Engineer: What is the target, and where does the binder sit?

Analyst: It is an imm11 family protein from Cystobacterineae, possibly a single domain. A 65-residue minibinder spans a broad site of strands and loops.

Engineer: The target sequence is: MLPWLPPYRVVLELYGKELGDFAEGFANSLVSERFAETFRAEGLRGLEGFHPVEVRRVRRQRRGSKPSTVPGYFLVTPIFGSAAVDEARSRFRRSAPISCDWCRLTGVDGIYGFALEQGSWNGDDVFIPRGLSGTIVVSERFADFVARHGFTNMKLTPTEEYTWDPLRRGPPPSTPGGPASSGGATGGAAC

The starting binder is: QYNPDNFLRRVIVDNDDESDDEIERRFLRDMRDYLSQFASSEYDLDMMFLFYLDKHYYSNEIYYI

The two are predicted to dock like this:
Amino acid sequence: MLPWLPPYRVVLELYGKELGDFAEGFANSLVSERFAETFRAEGLRGLEGFHPVEVRRVRRQRRGSKPSTVPGYFLVTPIFGSAAVDEARSRFRRSAPISCDWCRLTGVDGIYGFALEQGSWNGDDVFIPRGLSGTIVVSERFADFVARHGFTNMKLTPTEEYTWDPLRRGPPPSTPGGPASSGGATGGAAC
Amino acid sequence: QYNPDNFLRRVIVDNDDESDDEIERRFLRDMRDYLSQFASSEYDLDMMFLFYLDKHYYSNEIYYI
């Protein structure tokens, strides 16, 4: 992706009553000023940049009361972490073999939970794992931080519960002799 | 905590001469062009594009270990 160059200007689209503390983008995110200050004060690791963002306007997608305030926002970039997705402990559907050991996203068309390689995590609180670019992974410390401060517009899901199934094919069949899961998604059809 | 009516989407504005629709179309085109460098086939490109589209417009999910 081309880097987002200054000036960092946005138009925010609001679907509810108030603006939230987080919005995900293509390689970066917006965080509220309150989130940014608190994140740094608690010494959490894994976000960089913290560039002030100019909010040009806020568009409401539904009629209703205007928000009481528009927060200050910063543009942040999650670091590319040392941790890697463990292919064997994750459940991916792939249409093509892995062509790049580093990126490993090539050919993925279904995700039904993922896990990280044992020992590959270095303690960062926010990062992008190797093998699943575009996915923000966080520590339990970060999850607790979000809960304690009540930050909004963030949904925390365990990595093993993450599902991306755009073709509605379900998880791949389990191997014989392993722990049983739901039966094969394809009743034996040639695909 | 989760409320779909509070969902926030951003639009990147990098010059004053474009409408919001023009900015969004350019962003999507540039994203797809960027992803084409890594995709192994047109099918793979479509899947990558869909994955990132979901992340940018429809998901506020962050995954914890």

What kind of evidence do we have?

Analyst: All structures and outcomes here are computed, and no binder has been made or assayed.

Engineer: The first candidate is I12P, in the binder's first strand, where isoleucine rests against target W4.

Analyst: Predicted binding is unchanged. Proline keeps that contact, so a compact nonpolar residue may suffice. The starting design remains the running best.

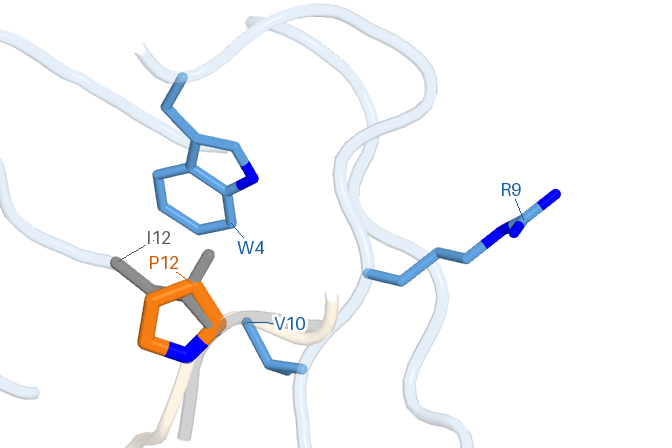
I12P beside target W4, R9 and V10, with the old side chain gray, the new one orange and the target blue. Throughout, dashed lines are the polar contacts of just the one model drawn; the text goes by what most predictions agree on, which may be fewer bonds.

Engineer: What about F27I? This first-helix phenylalanine leans on target F26.

Analyst: It is predicted to bind about as well. Isoleucine also reaches F26, suggesting that ring-to-ring contact is optional.

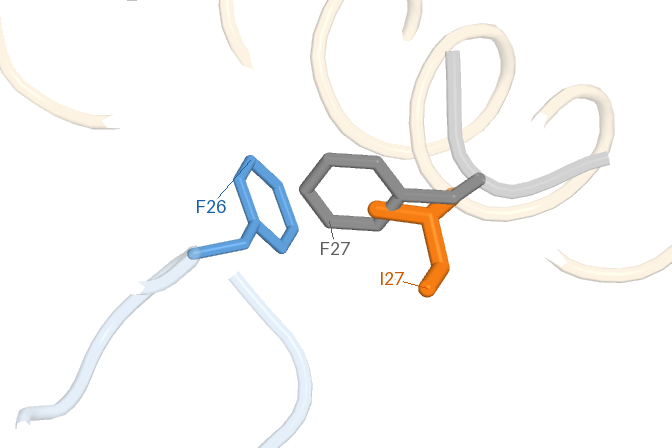
F27I next to target F26.

Engineer: In the second helix, F51 touches target I111, G134 and W164. What does F51K do?

Analyst: Predicted affinity holds level. Lysine retains I111 and W164 and hydrogen-bonds to target T135 and the S133 backbone, perhaps compensating for the lost ring.

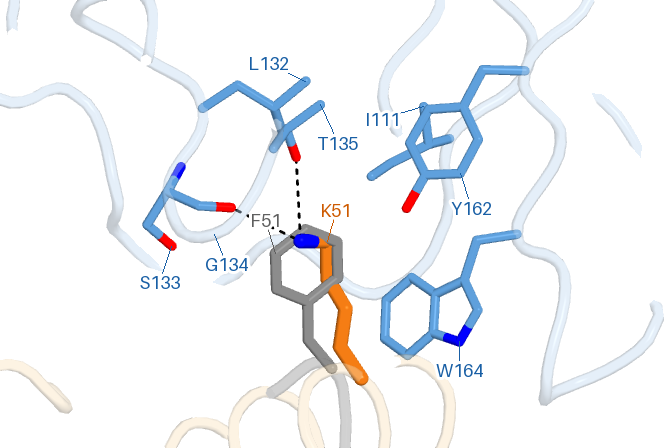
F51K among target I111, S133, T135 and W164.

Engineer: And I65L? The terminal isoleucine contacts target L116 and W121, with a backbone hydrogen bond to V138.

Analyst: Predicted binding stays the same. Leucine preserves all three and adds target F127 and V137, but the extra contact brings no evident gain.

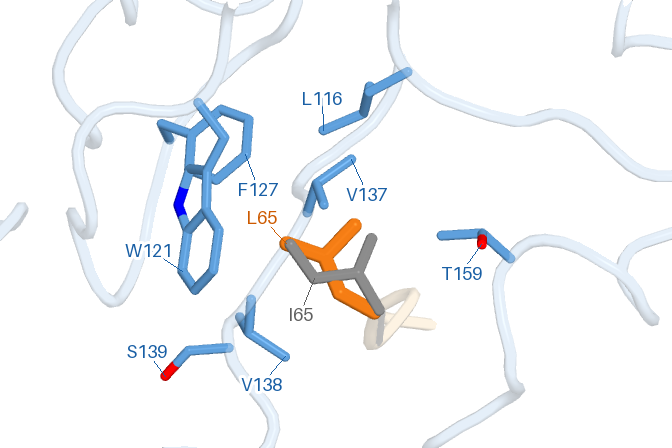
I65L with target L116, W121, F127 and V137.

Engineer: Next is L8Y/M47F/E61R. First-strand L8 meets target L12 and A23, second-helix M47 meets D109 and W164, and second-strand E61 lies against K155 and hydrogen-bonds to T157.

Analyst: This candidate is predicted to bind worse. Binder F47 gains target P166 and L167, but Y8 and R61 only graze the target. Tyrosine may be too bulky, or arginine unwelcome beside target K155, though neither is isolated. The starting design stands.

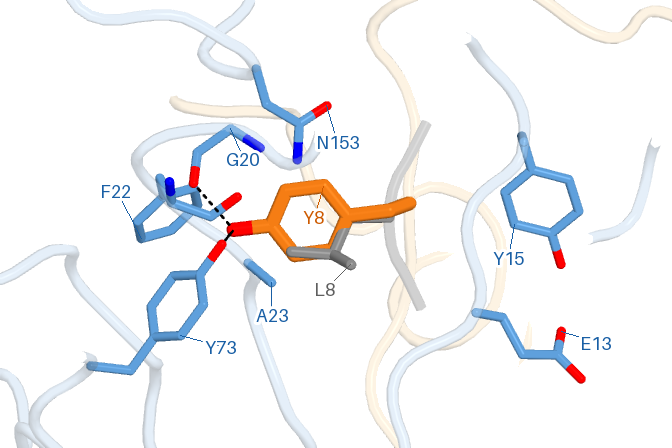
L8Y near target E13, Y15 and A23.

Engineer: Binder loop residue D16 forms salt bridges with target R9 and R56. How does D16E fare?

Analyst: Predicted affinity is similar, although the longer glutamate hardly engages either arginine. Those bridges may contribute little.

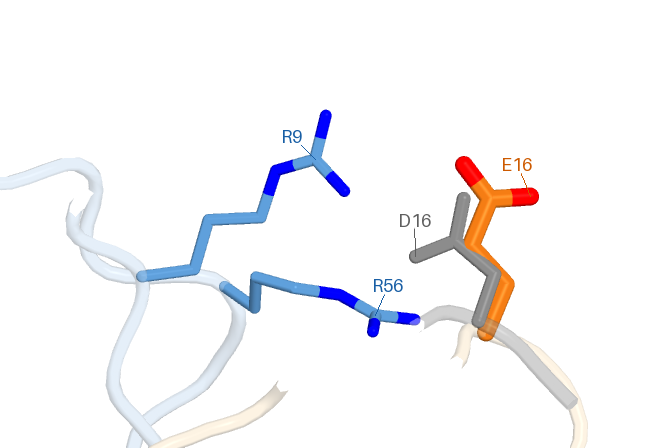
D16E alongside target R9 and R56.

Engineer: Consider D5F/R9F/F51V. Binder D5 brushes target Y15 through K17, binder R9 pairs with E13 by backbone and salt bridge, and F51 sits against I111, G134 and W164.

Analyst: Predicted binding is sharply reduced, and the candidate is dropped. No reliable pose emerges, so its contacts cannot explain why. Losing the salt bridge or shrinking residue 51 could matter, but the mutations cannot be separated.

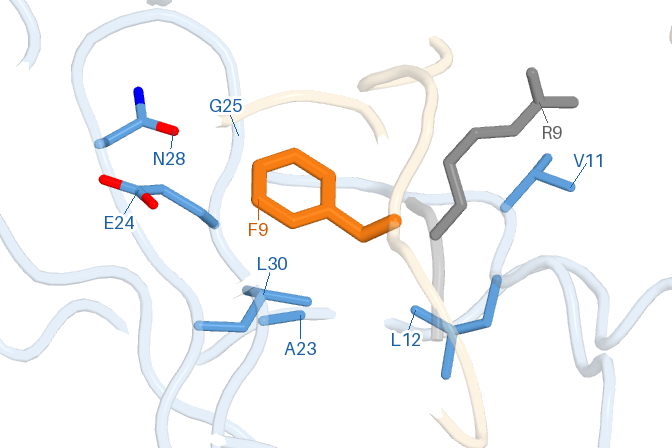
R9F with target V11, L12, A23 and L30.

Engineer: What of L8V/V13F/Y43W? L8 contacts target L12 and A23, loop residue V13 pairs its backbone with target R9, and second-helix Y43 touches S95 and hydrogen-bonds to D109.

Analyst: It is a poorer predicted binder and is set aside. Binder V8 loses its packing, F13 lies on target W4 and V10 without the backbone bond, and W43 moves to L167. Weakened first-strand anchoring is one possible cause.

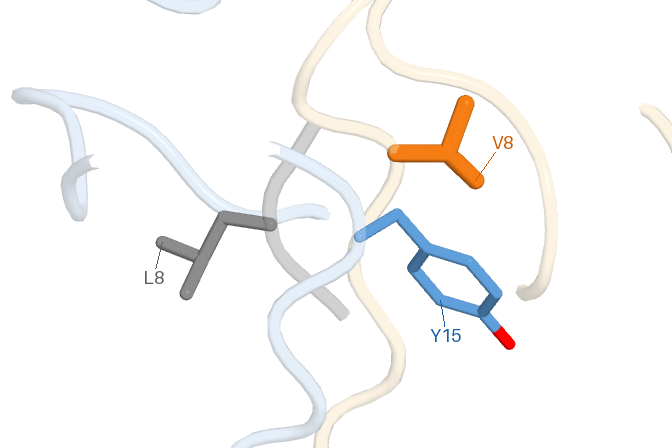
L8V near target Y15, with the old binder overlaid on the new pose.

Engineer: How about I65V, shortening the residue that meets target L116 and W121?

Analyst: Predicted binding is unaltered. Valine keeps both and the V138 backbone bond, and adds target T159. The spot seems indifferent among these branched aliphatic residues.

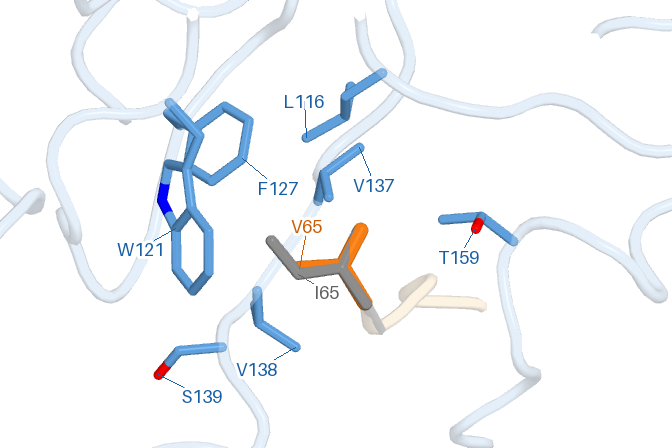
I65V with target L116, W121, V138 and T159.

Engineer: Binder loop residue N6 skims target G16, K17, E18 and N153. What happens with N6D?

Analyst: Predicted affinity is comparable. Aspartate stays just as peripheral, probably too loosely placed to exploit target K17's charge.

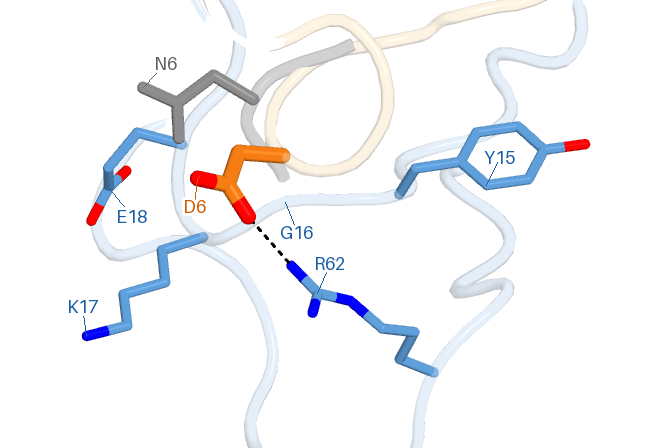
N6D near target G16, K17 and E18.

Engineer: Then Y64M, in the second strand? Tyrosine covers target V138, A143 and L156 through P158.

Analyst: It is predicted to bind about as tightly. Methionine preserves most of that packing and the backbone bonds to target T157 and T159, so the ring appears dispensable.

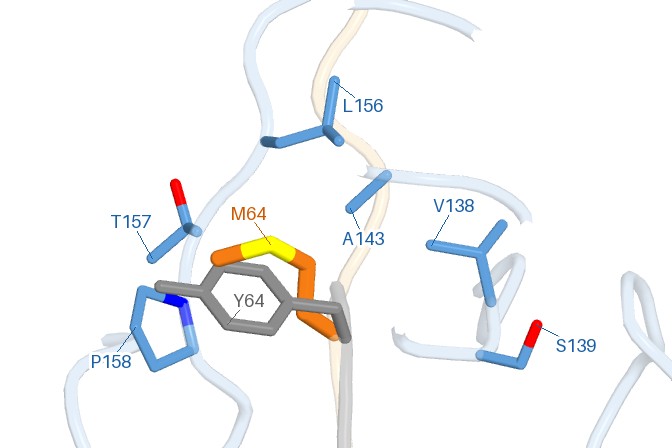
Y64M against target V138, A143, L156 and P158.

Engineer: And F51H, replacing the phenylalanine against target I111, G134 and W164?

Analyst: Predicted binding is improved, making this the running best. Histidine still touches I111 and W164 and adds a hydrogen bond to target Y162. Since lysine's hydrogen bonds brought no gain, the advantage may lie in combining a flat ring with a suitably placed polar atom.

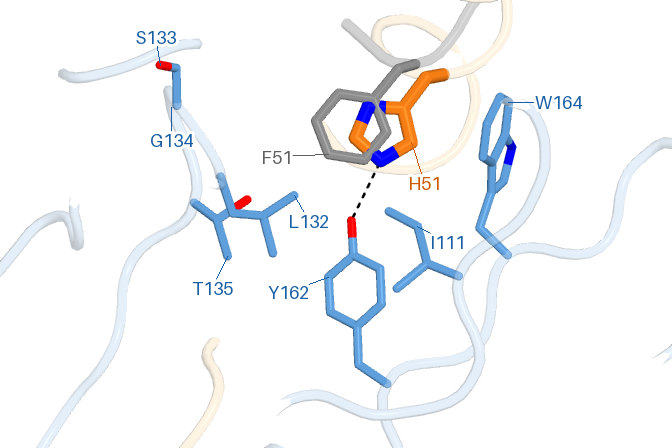
F51H among target I111, Y162 and W164.

Engineer: On that background comes D5E/M31I/Y43N. D5 grazes target Y15 and G16, first-helix M31 touches M1 and F26, and Y43 engages S95 and D109.

Analyst: Predicted binding is essentially unchanged, so F51H alone carries forward. Binder E5 remains marginal, I31 shifts to target L2, and N43 has no lasting contact. Tyrosine 43 therefore looks replaceable, unless the other mutations compensate.

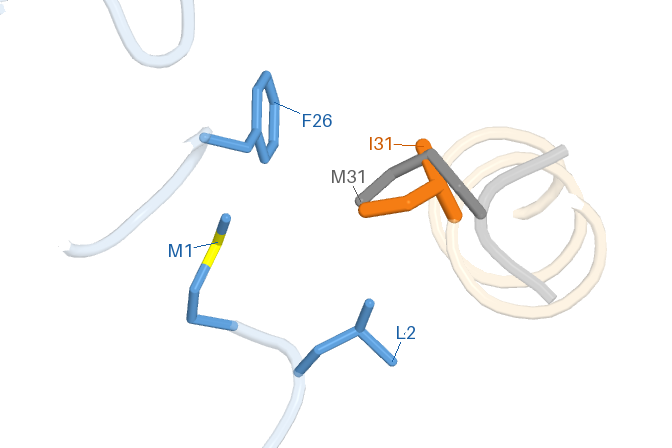
M31I with target M1, L2 and F26.

Engineer: What about R10F/V11Y/R32F? In the first strand, binder R10 touches target V10 and L30 and hydrogen-bonds to N28, while binder V11 pairs backbones with target V11. First-helix R32 makes no persistent contact.

Analyst: Predicted affinity is higher, and all three join the running best. Binder F10 nestles among target A23, E24, G25, S29, L30 and L75. Y11 keeps the pairing and adds a hydrogen bond to target E13, while F32 stays off the interface. Better nonpolar burial and the added bond are plausible reasons, but no mutation earns credit alone.

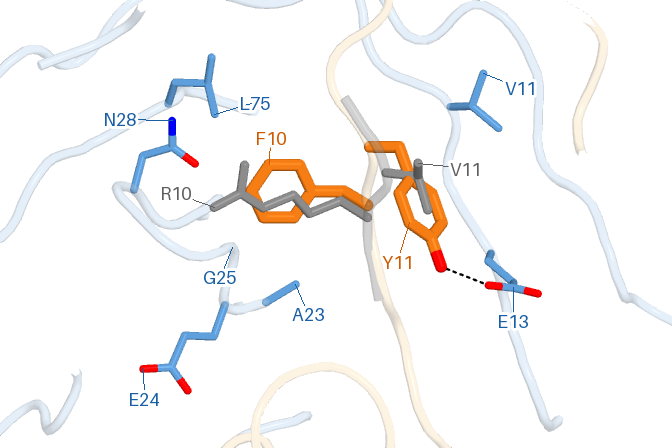
R10F and V11Y with target V11, E13, A23 and L75.

Engineer: Now F10M/K55R/E61V. F10 occupies that patch, second-helix K55 touches target G134, and E61 contacts K155 and T157.

Analyst: Predicted binding is on a par with the running best, which stays. Binder M10 retains target A23, S29 and L30, and R55 forms a salt bridge with target E24. V61 takes over contacts typical of binder I62, suggesting the strand slips by one residue. Gains and losses may cancel.

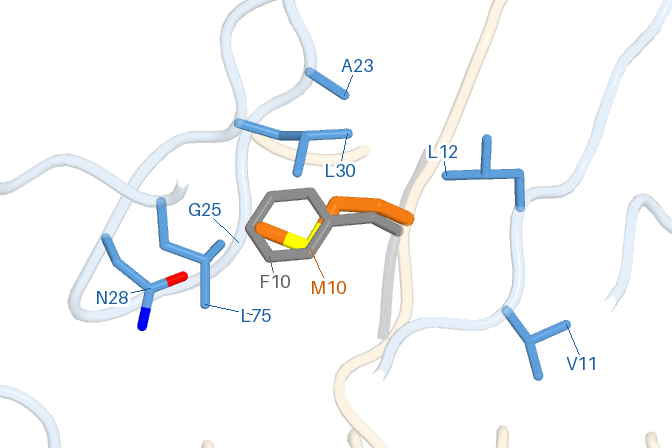
F10M near target A23, L30 and L75.

Engineer: Which design is best overall?

Analyst: The one carrying R10F/V11Y/R32F/F51H, which has a confidently modelled interface and is predicted to bind far better than the start: QYNPDNFLRFYIVDNDDESDDEIERRFLRDMFDYLSQFASSEYDLDMMFLHYLDKHYYSNEIYYI

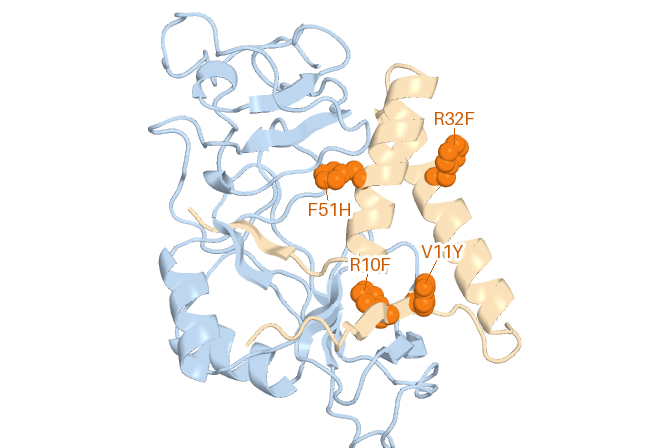
The final complex, with the target pale blue, the binder pale orange and the mutated side chains as orange spheres.

Engineer: So what does this target want?

Analyst: The predictions favor two binder strands paired backbone to backbone with the target, one along target R9 to Y15, the other between K155 to T159 and I136 to V138. The first suits leucine at binder position 8, arginine at 9 facing target E13, a sizeable hydrophobe at 10 and tyrosine at 11. The second uses hydrophobic side chains at 62 through 65, with latitude at 64 and 65. The binder's helices cover target F26 with nonpolar groups and offer histidine 51 to target Y162 and W164.

Be wary of replacing binder L8 or R9, or putting arginine at 61, although those warnings come only from combined mutations. Avoid assuming that extra contacts alone raise predicted affinity.